User: A phenylalanine on a strand near the target's C-terminus stands out at this site. The target is a DUF5067 domain-containing protein from Fructilactobacillus, and the binder is a 69-residue minibinder.

Target: MKKQIILGLAAVATLSLAGCSSSKQSQSKLKSATTSKTSQQPSFRNNVAQLNDKTIRIKGVKTIKQPNESSPSMVAFIYQVTNKSNHSMTPMDAWNANMKVMQNKQKLDQTEFSDDSLPSNPNENIAKGQTVKSSVVYKLNNTKDPISINASQGINQNAIDPNSNQQIDGTDVGTQTFAISQ

Starting binder: KEPPFPLKLNASEDYPGMWSMKVDLAKYGFTREEIIEIFKKILKENGITDYFFSFDDDRDIAYAFANKN

How do they meet?

Model: Every structure and binding effect here is a computer prediction, with nothing measured. That phenylalanine is target F178. The binder's second strand rests F52 and S54 against it, while binder F53 and F55 pair backbone to backbone with target A179 and T177. Binder Y15, Y63 and F65 gather around target N46. This design is our baseline until another ranks better and replaces it.

User: What happens with R to V at position 32 and S to T at position 54?

Model: The design ranks far worse. Binder R32, on the first helix, grazes target T177, whereas valine has no lasting contact. Binder T54 still meets target F178 and adds packing and a hydrogen bond with target N47, but the binder shifts and its F52 leaves target I58. Neither mutation can be blamed separately.

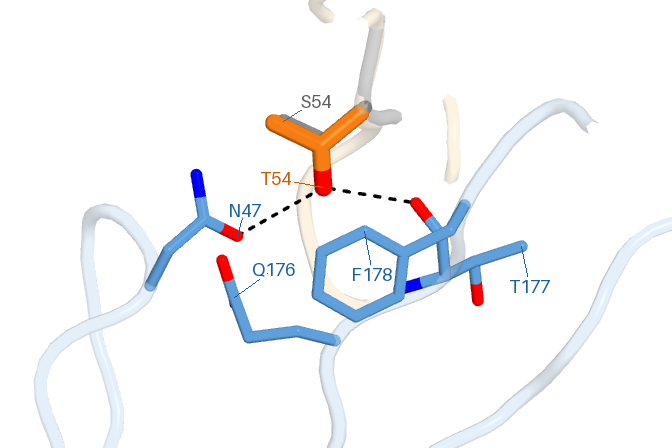
Binder S to T at position 54 near target N47 and F178, with the old side chain gray, the new one orange and target residues blue. Each close-up shows one of several predicted models, with close polar atoms joined by dashes; the text follows the consensus of the predictions, so the two can differ.

User: And Y to W at position 15 with D to E at position 57?

Model: Computed binding is about level, so the baseline stays. In the binder's loop, tryptophan gives up tyrosine's hydrogen bond to target N46 but reaches target R57. The longer binder E57 keeps the bond to target T177 and lies against target T175. Gains and losses may cancel.

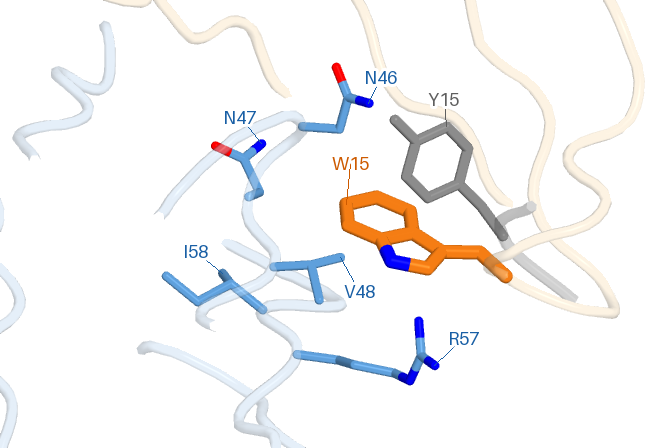
Binder Y to W at position 15 beside target N46, N47, V48 and R57.

User: What about K to E at position 40 and S to T at position 54?

Model: Computed binding goes down sharply. Reversing the charge on the binder's helix removes its contact with target Q182, while threonine meets target F178 as serine does. The binder shifts again, perhaps because the extra methyl group fits awkwardly, though the helix mutation could also matter.

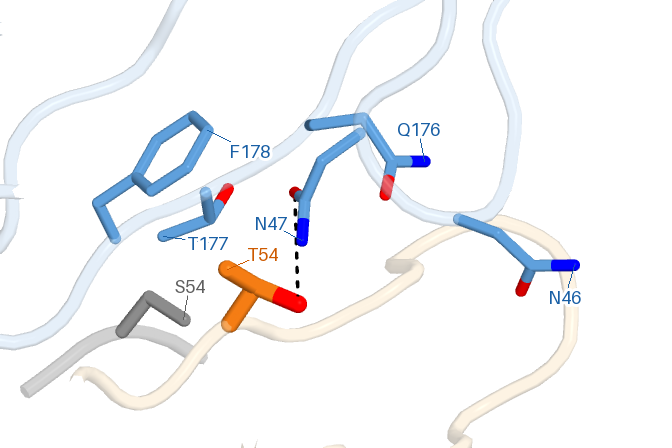
Binder S to T at position 54 with target N47, Q176 and F178.

User: How about I to G at position 36 with N to I at position 67?

Model: This design is predicted to bind more weakly. Binder N67, on the third strand, hydrogen bonds to the backbone of target K59, which isoleucine's side chain cannot do. Glycine removes a faint touch on target A179 and may loosen the binder's helix.

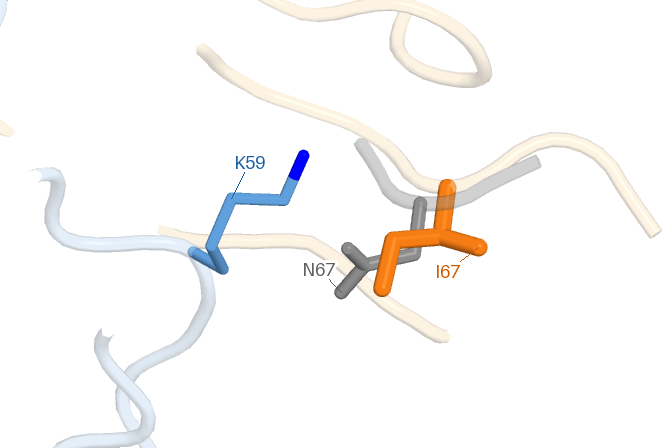
Binder N to I at position 67 next to target K59.

User: What do K to H at position 40 and F to D at position 52 do?

Model: The design ranks far worse, and its placement on the target is uncertain. In the baseline, binder F52 nestles among target N47, I58, K59, G60, V61 and F178. A small, charged aspartate probably cannot fill that space or tolerate burial. The fate of binder K40's contact with target Q182 is unknown.

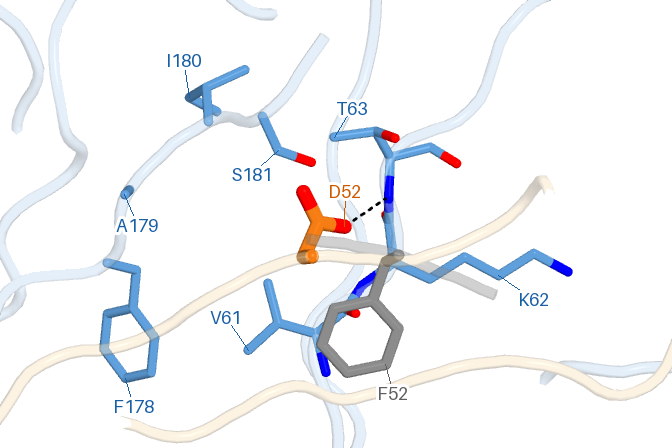
Binder F to D at position 52, shown with target V61, K62 and F178.

User: And F to L at position 52 with F to W at position 53?

Model: It is predicted to bind much more weakly. The binder sits differently, with L52 against target V61, K62, T63 and I180 and away from target F178. Binder W53 preserves the backbone pairing and packing with target A179. Being hydrophobic may not suffice at position 52, although the bulkier tryptophan could contribute.

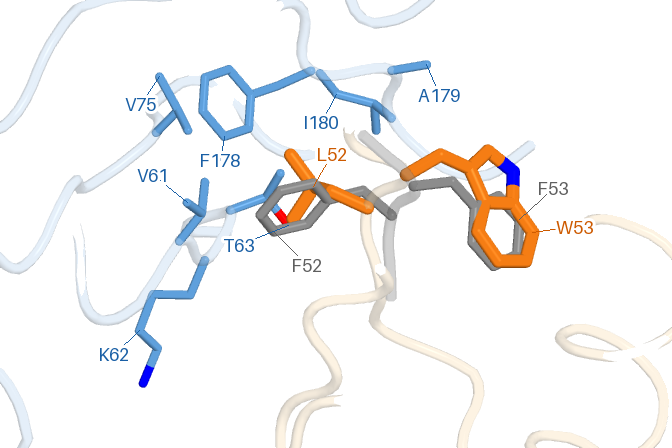
Binder F to L at position 52 and F to W at position 53 near target V61, F178 and A179.

User: What about F to H at position 55 and D to N at position 56?

Model: Computed binding goes down. Binder H55 keeps the backbone pairing with target T177 but loses phenylalanine's contact with target A179. Where binder D56 rests on target Q176, asparagine hydrogen bonds to it and to target N46. These bonds come with a different binding arrangement, apparently a less favorable one.

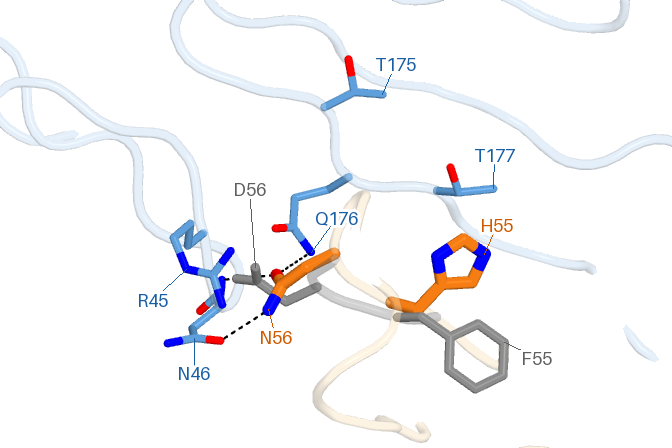
Binder F to H at position 55 and D to N at position 56 near target N46, Q176 and T177.

User: How does K to N at position 40 fare with S to T at position 54?

Model: That design ranks worse. The shorter binder N40 only brushes target Q182. Binder T54 adds contacts with target N47 and Q176, yet binder F52 slips off target I58. Threonine accompanies a decline with each partner mutation, which suggests that branching is unwelcome beside target F178.

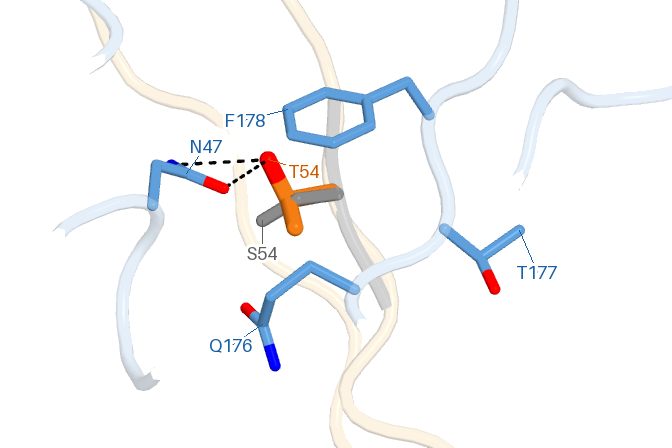
Binder S to T at position 54 among target N47, Q176, T177 and F178.

User: And D to L at position 50 with F to D at position 52?

Model: Computed binding goes down steeply, and no reliable arrangement emerges. Leucine removes a binder loop charge near target K62, while aspartate replaces the ring lying against target V61 and F178. Losing that ring is the likelier cause, given the other designs mutated there.

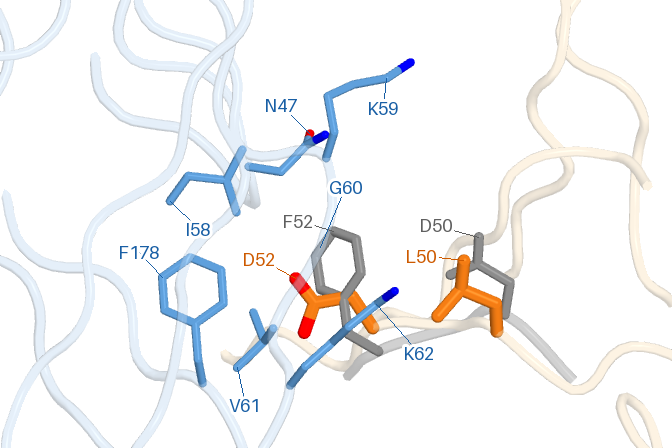
Binder D to L at position 50 and F to D at position 52, overlaid on the earlier pose near target V61, K62 and F178.

User: What happens with Y to H at position 15 and K to S at position 22?

Model: The design ranks better, and both mutations enter the baseline. Binder H15 hydrogen bonds to the backbone of target N46, keeps tyrosine's packing on target N47 and V48, and adds target R57. A compact polar ring may suit this asparagine loop. As the binder shifts, its S54 bonds to target N47, though its second strand loses some packing. Binder position 22 makes no stable contact either way, but an indirect effect is possible.

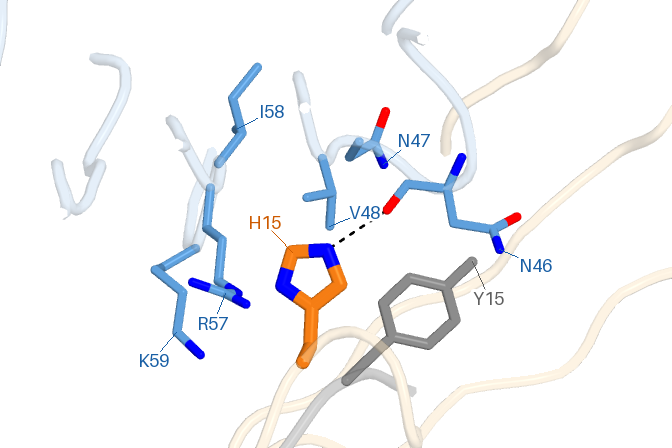
Binder Y to H at position 15 beside target N46, N47, V48 and R57.

User: What about F to K at position 52 with R to L at position 59?

Model: Much weaker binding is predicted, with no trustworthy placement. Leucine removes the binder's positive charge near target R45, but lysine puts a flexible, charged chain where binder F52 covers target G60, V61 and F178. That probably outweighs any relief from repulsion.

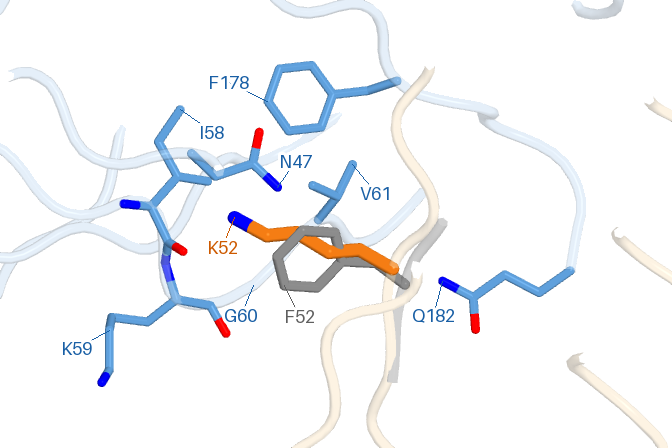
Binder F to K at position 52, overlaid on the earlier pose by target G60, V61 and F178.

User: And P to S at position 16 with F to I at position 53?

Model: The ranking hardly moves, and neither mutation is kept. Binder S16 retains proline's backbone bond to target K59. Binder I53 retains the pairing with target A179 and adds packing there. Both positions work largely through backbone atoms, which may explain their tolerance.

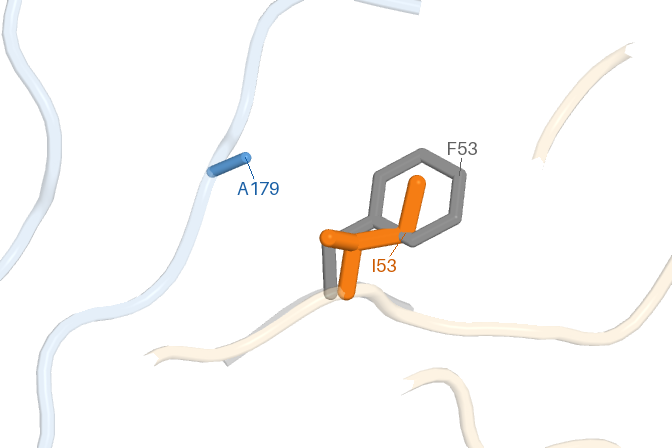
Binder F to I at position 53 beside target A179.

User: What if P to K at position 16 accompanies F to I at position 53?

Model: Computed binding is essentially unchanged, so the baseline holds. Binder I53 again pairs with target A179, but binder K16 loses the bond to target K59. Nearby, binder D14 trades its hydrogen bonds for one to target Q50 and a salt bridge with target R57, possibly compensating.

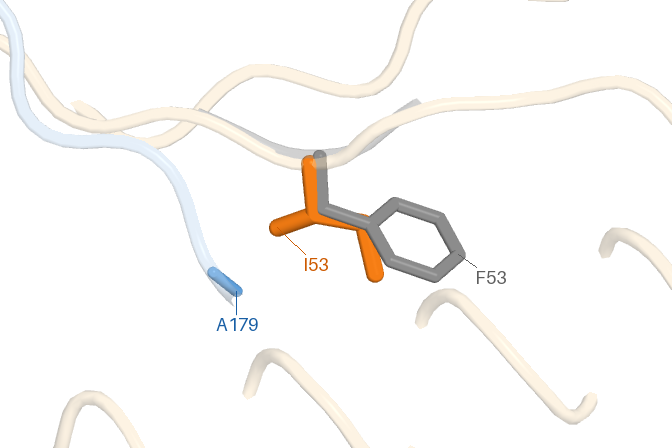
Target A179 with the binder's F to I at position 53.

User: How about F to S at position 52 and F to Y at position 55?

Model: This design ranks far worse and cannot be placed with confidence. Serine is presumably too small and polar to replace the ring against target V61 and F178. Whether binder Y55 keeps the pairing with target T177 is unknown.

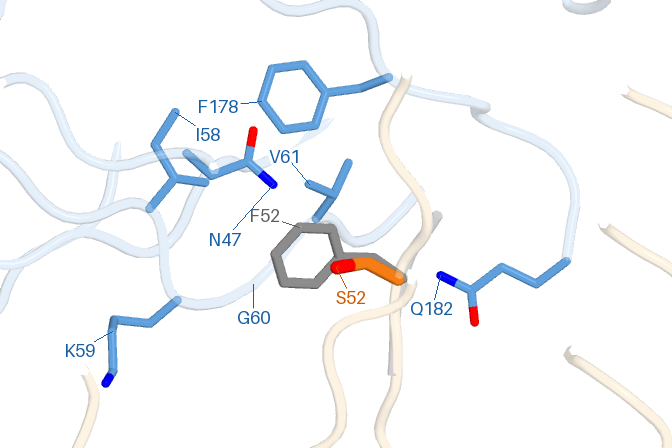
Binder F to S at position 52, overlaid on the earlier pose near target G60, V61 and F178.

User: What do S to E at position 20 and F to H at position 65 do?

Model: The design is predicted to bind more tightly and becomes the baseline. On the binder's first strand, S20 has no lasting contact, whereas the longer glutamate hydrogen bonds to target N46. On its third strand, H65 replaces phenylalanine's packing on target N46 and N47 with another bond to N46. An asparagine amide both donates and accepts hydrogen bonds, so polar partners plausibly suit it, though neither mutation earns the credit alone.

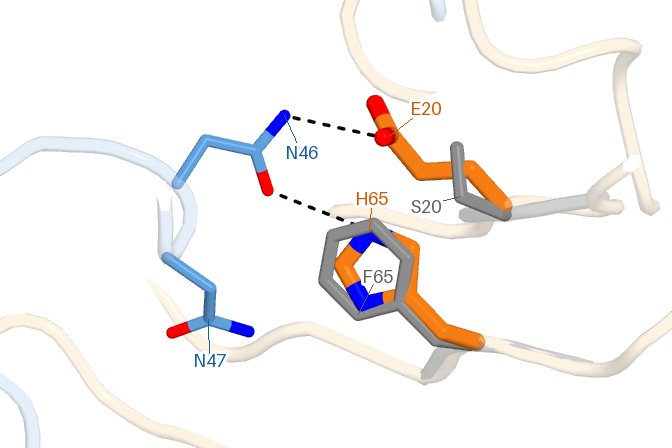
Binder S to E at position 20 and F to H at position 65 with target N46 and N47.

User: And F to H at position 55 with R to H at position 59?

Model: It ranks about the same and is not carried forward. Binder H55 preserves the backbone pairing with target T177. Binder H59 still leans on target R45, without arginine's like charge, and binder D57 and D58 gain bonds to target T175. The contacts do not explain why this brings no benefit.

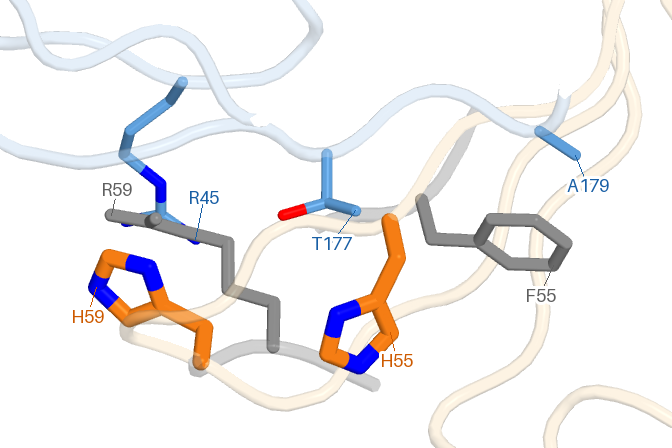
Binder F to H at position 55 and R to H at position 59 near target R45, T177 and A179.

User: What about H to Y at position 15 and E to T at position 20?

Model: Computed binding goes down. Binder Y15 still bonds to target N46 but packs against target V48 instead of N47 and R57. The shorter binder T20 loses glutamate's bond to target N46, and binder D14 and H65 lose theirs too, suggesting that these polar contacts depend on one another.

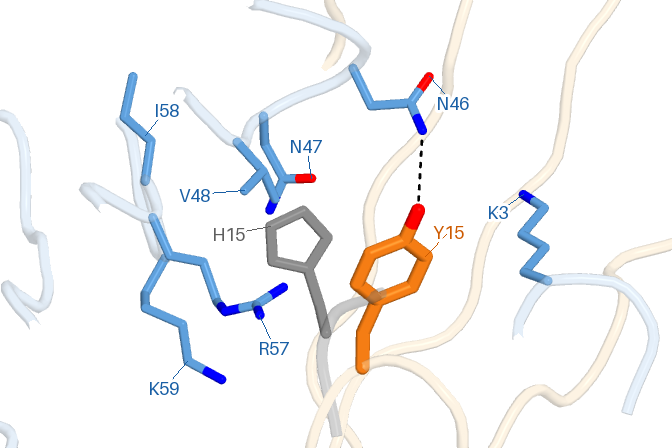
Binder H to Y at position 15 among target N46, N47, V48 and R57.

User: And E to T at position 20 with R to Y at position 59?

Model: The design ranks far worse. Threonine again gives up the bond to target N46, while tyrosine lies against target R45 in place of arginine. The lost bond probably contributes, but the contacts do not account for the size of the drop.

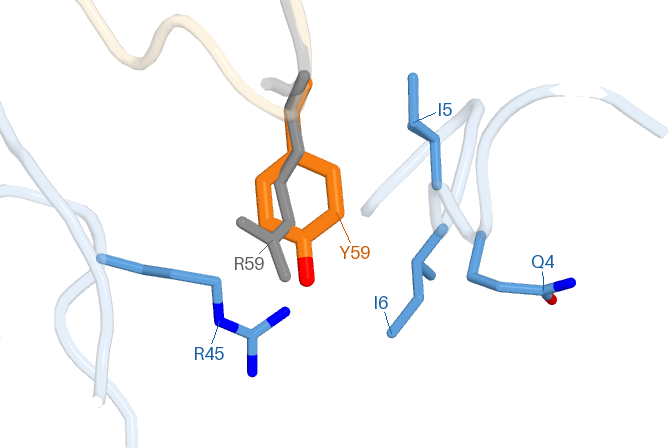
Binder R to Y at position 59 near target I6 and R45.

User: Which design ranks best overall?

Model: It combines Y to H at position 15, S to E at position 20, K to S at position 22 and F to H at position 65. It ranks far better than the start, and its interface is predicted with confidence.

Its sequence: KEPPFPLKLNASEDHPGMWEMSVDLAKYGFTREEIIEIFKKILKENGITDYFFSFDDDRDIAYAHANKN

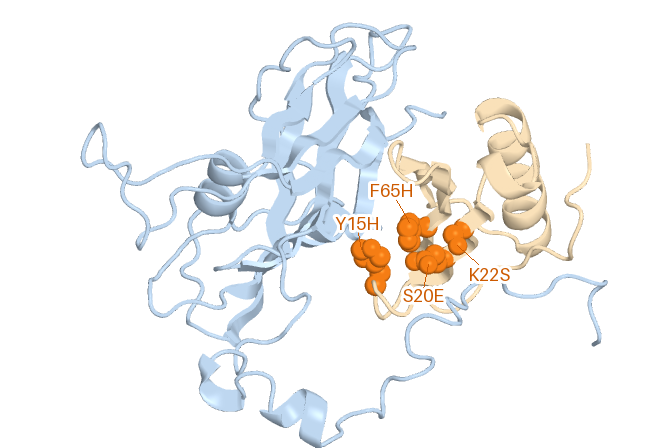
The whole final complex, with the target pale blue, the binder pale orange and side chains that differ from the start as orange spheres.

User: What does this target want from a binder?

Model: The predictions favor a binder strand paired with target T177 and A179, carrying phenylalanine at position 52 against target G60, V61 and F178, and a small serine at position 54. Around target N46 they favor hydrogen bonding side chains, here binder D14, H15, E20 and H65. Binder positions 16, 53 and 55 bond through their backbones and appear to allow some variety.

Because the mutations come in pairs, individual preferences remain inferences. The predictions argue against threonine at binder positions 20 and 54, and most strongly against exchanging the binder's F52 ring for a charged, small polar or leucine side chain.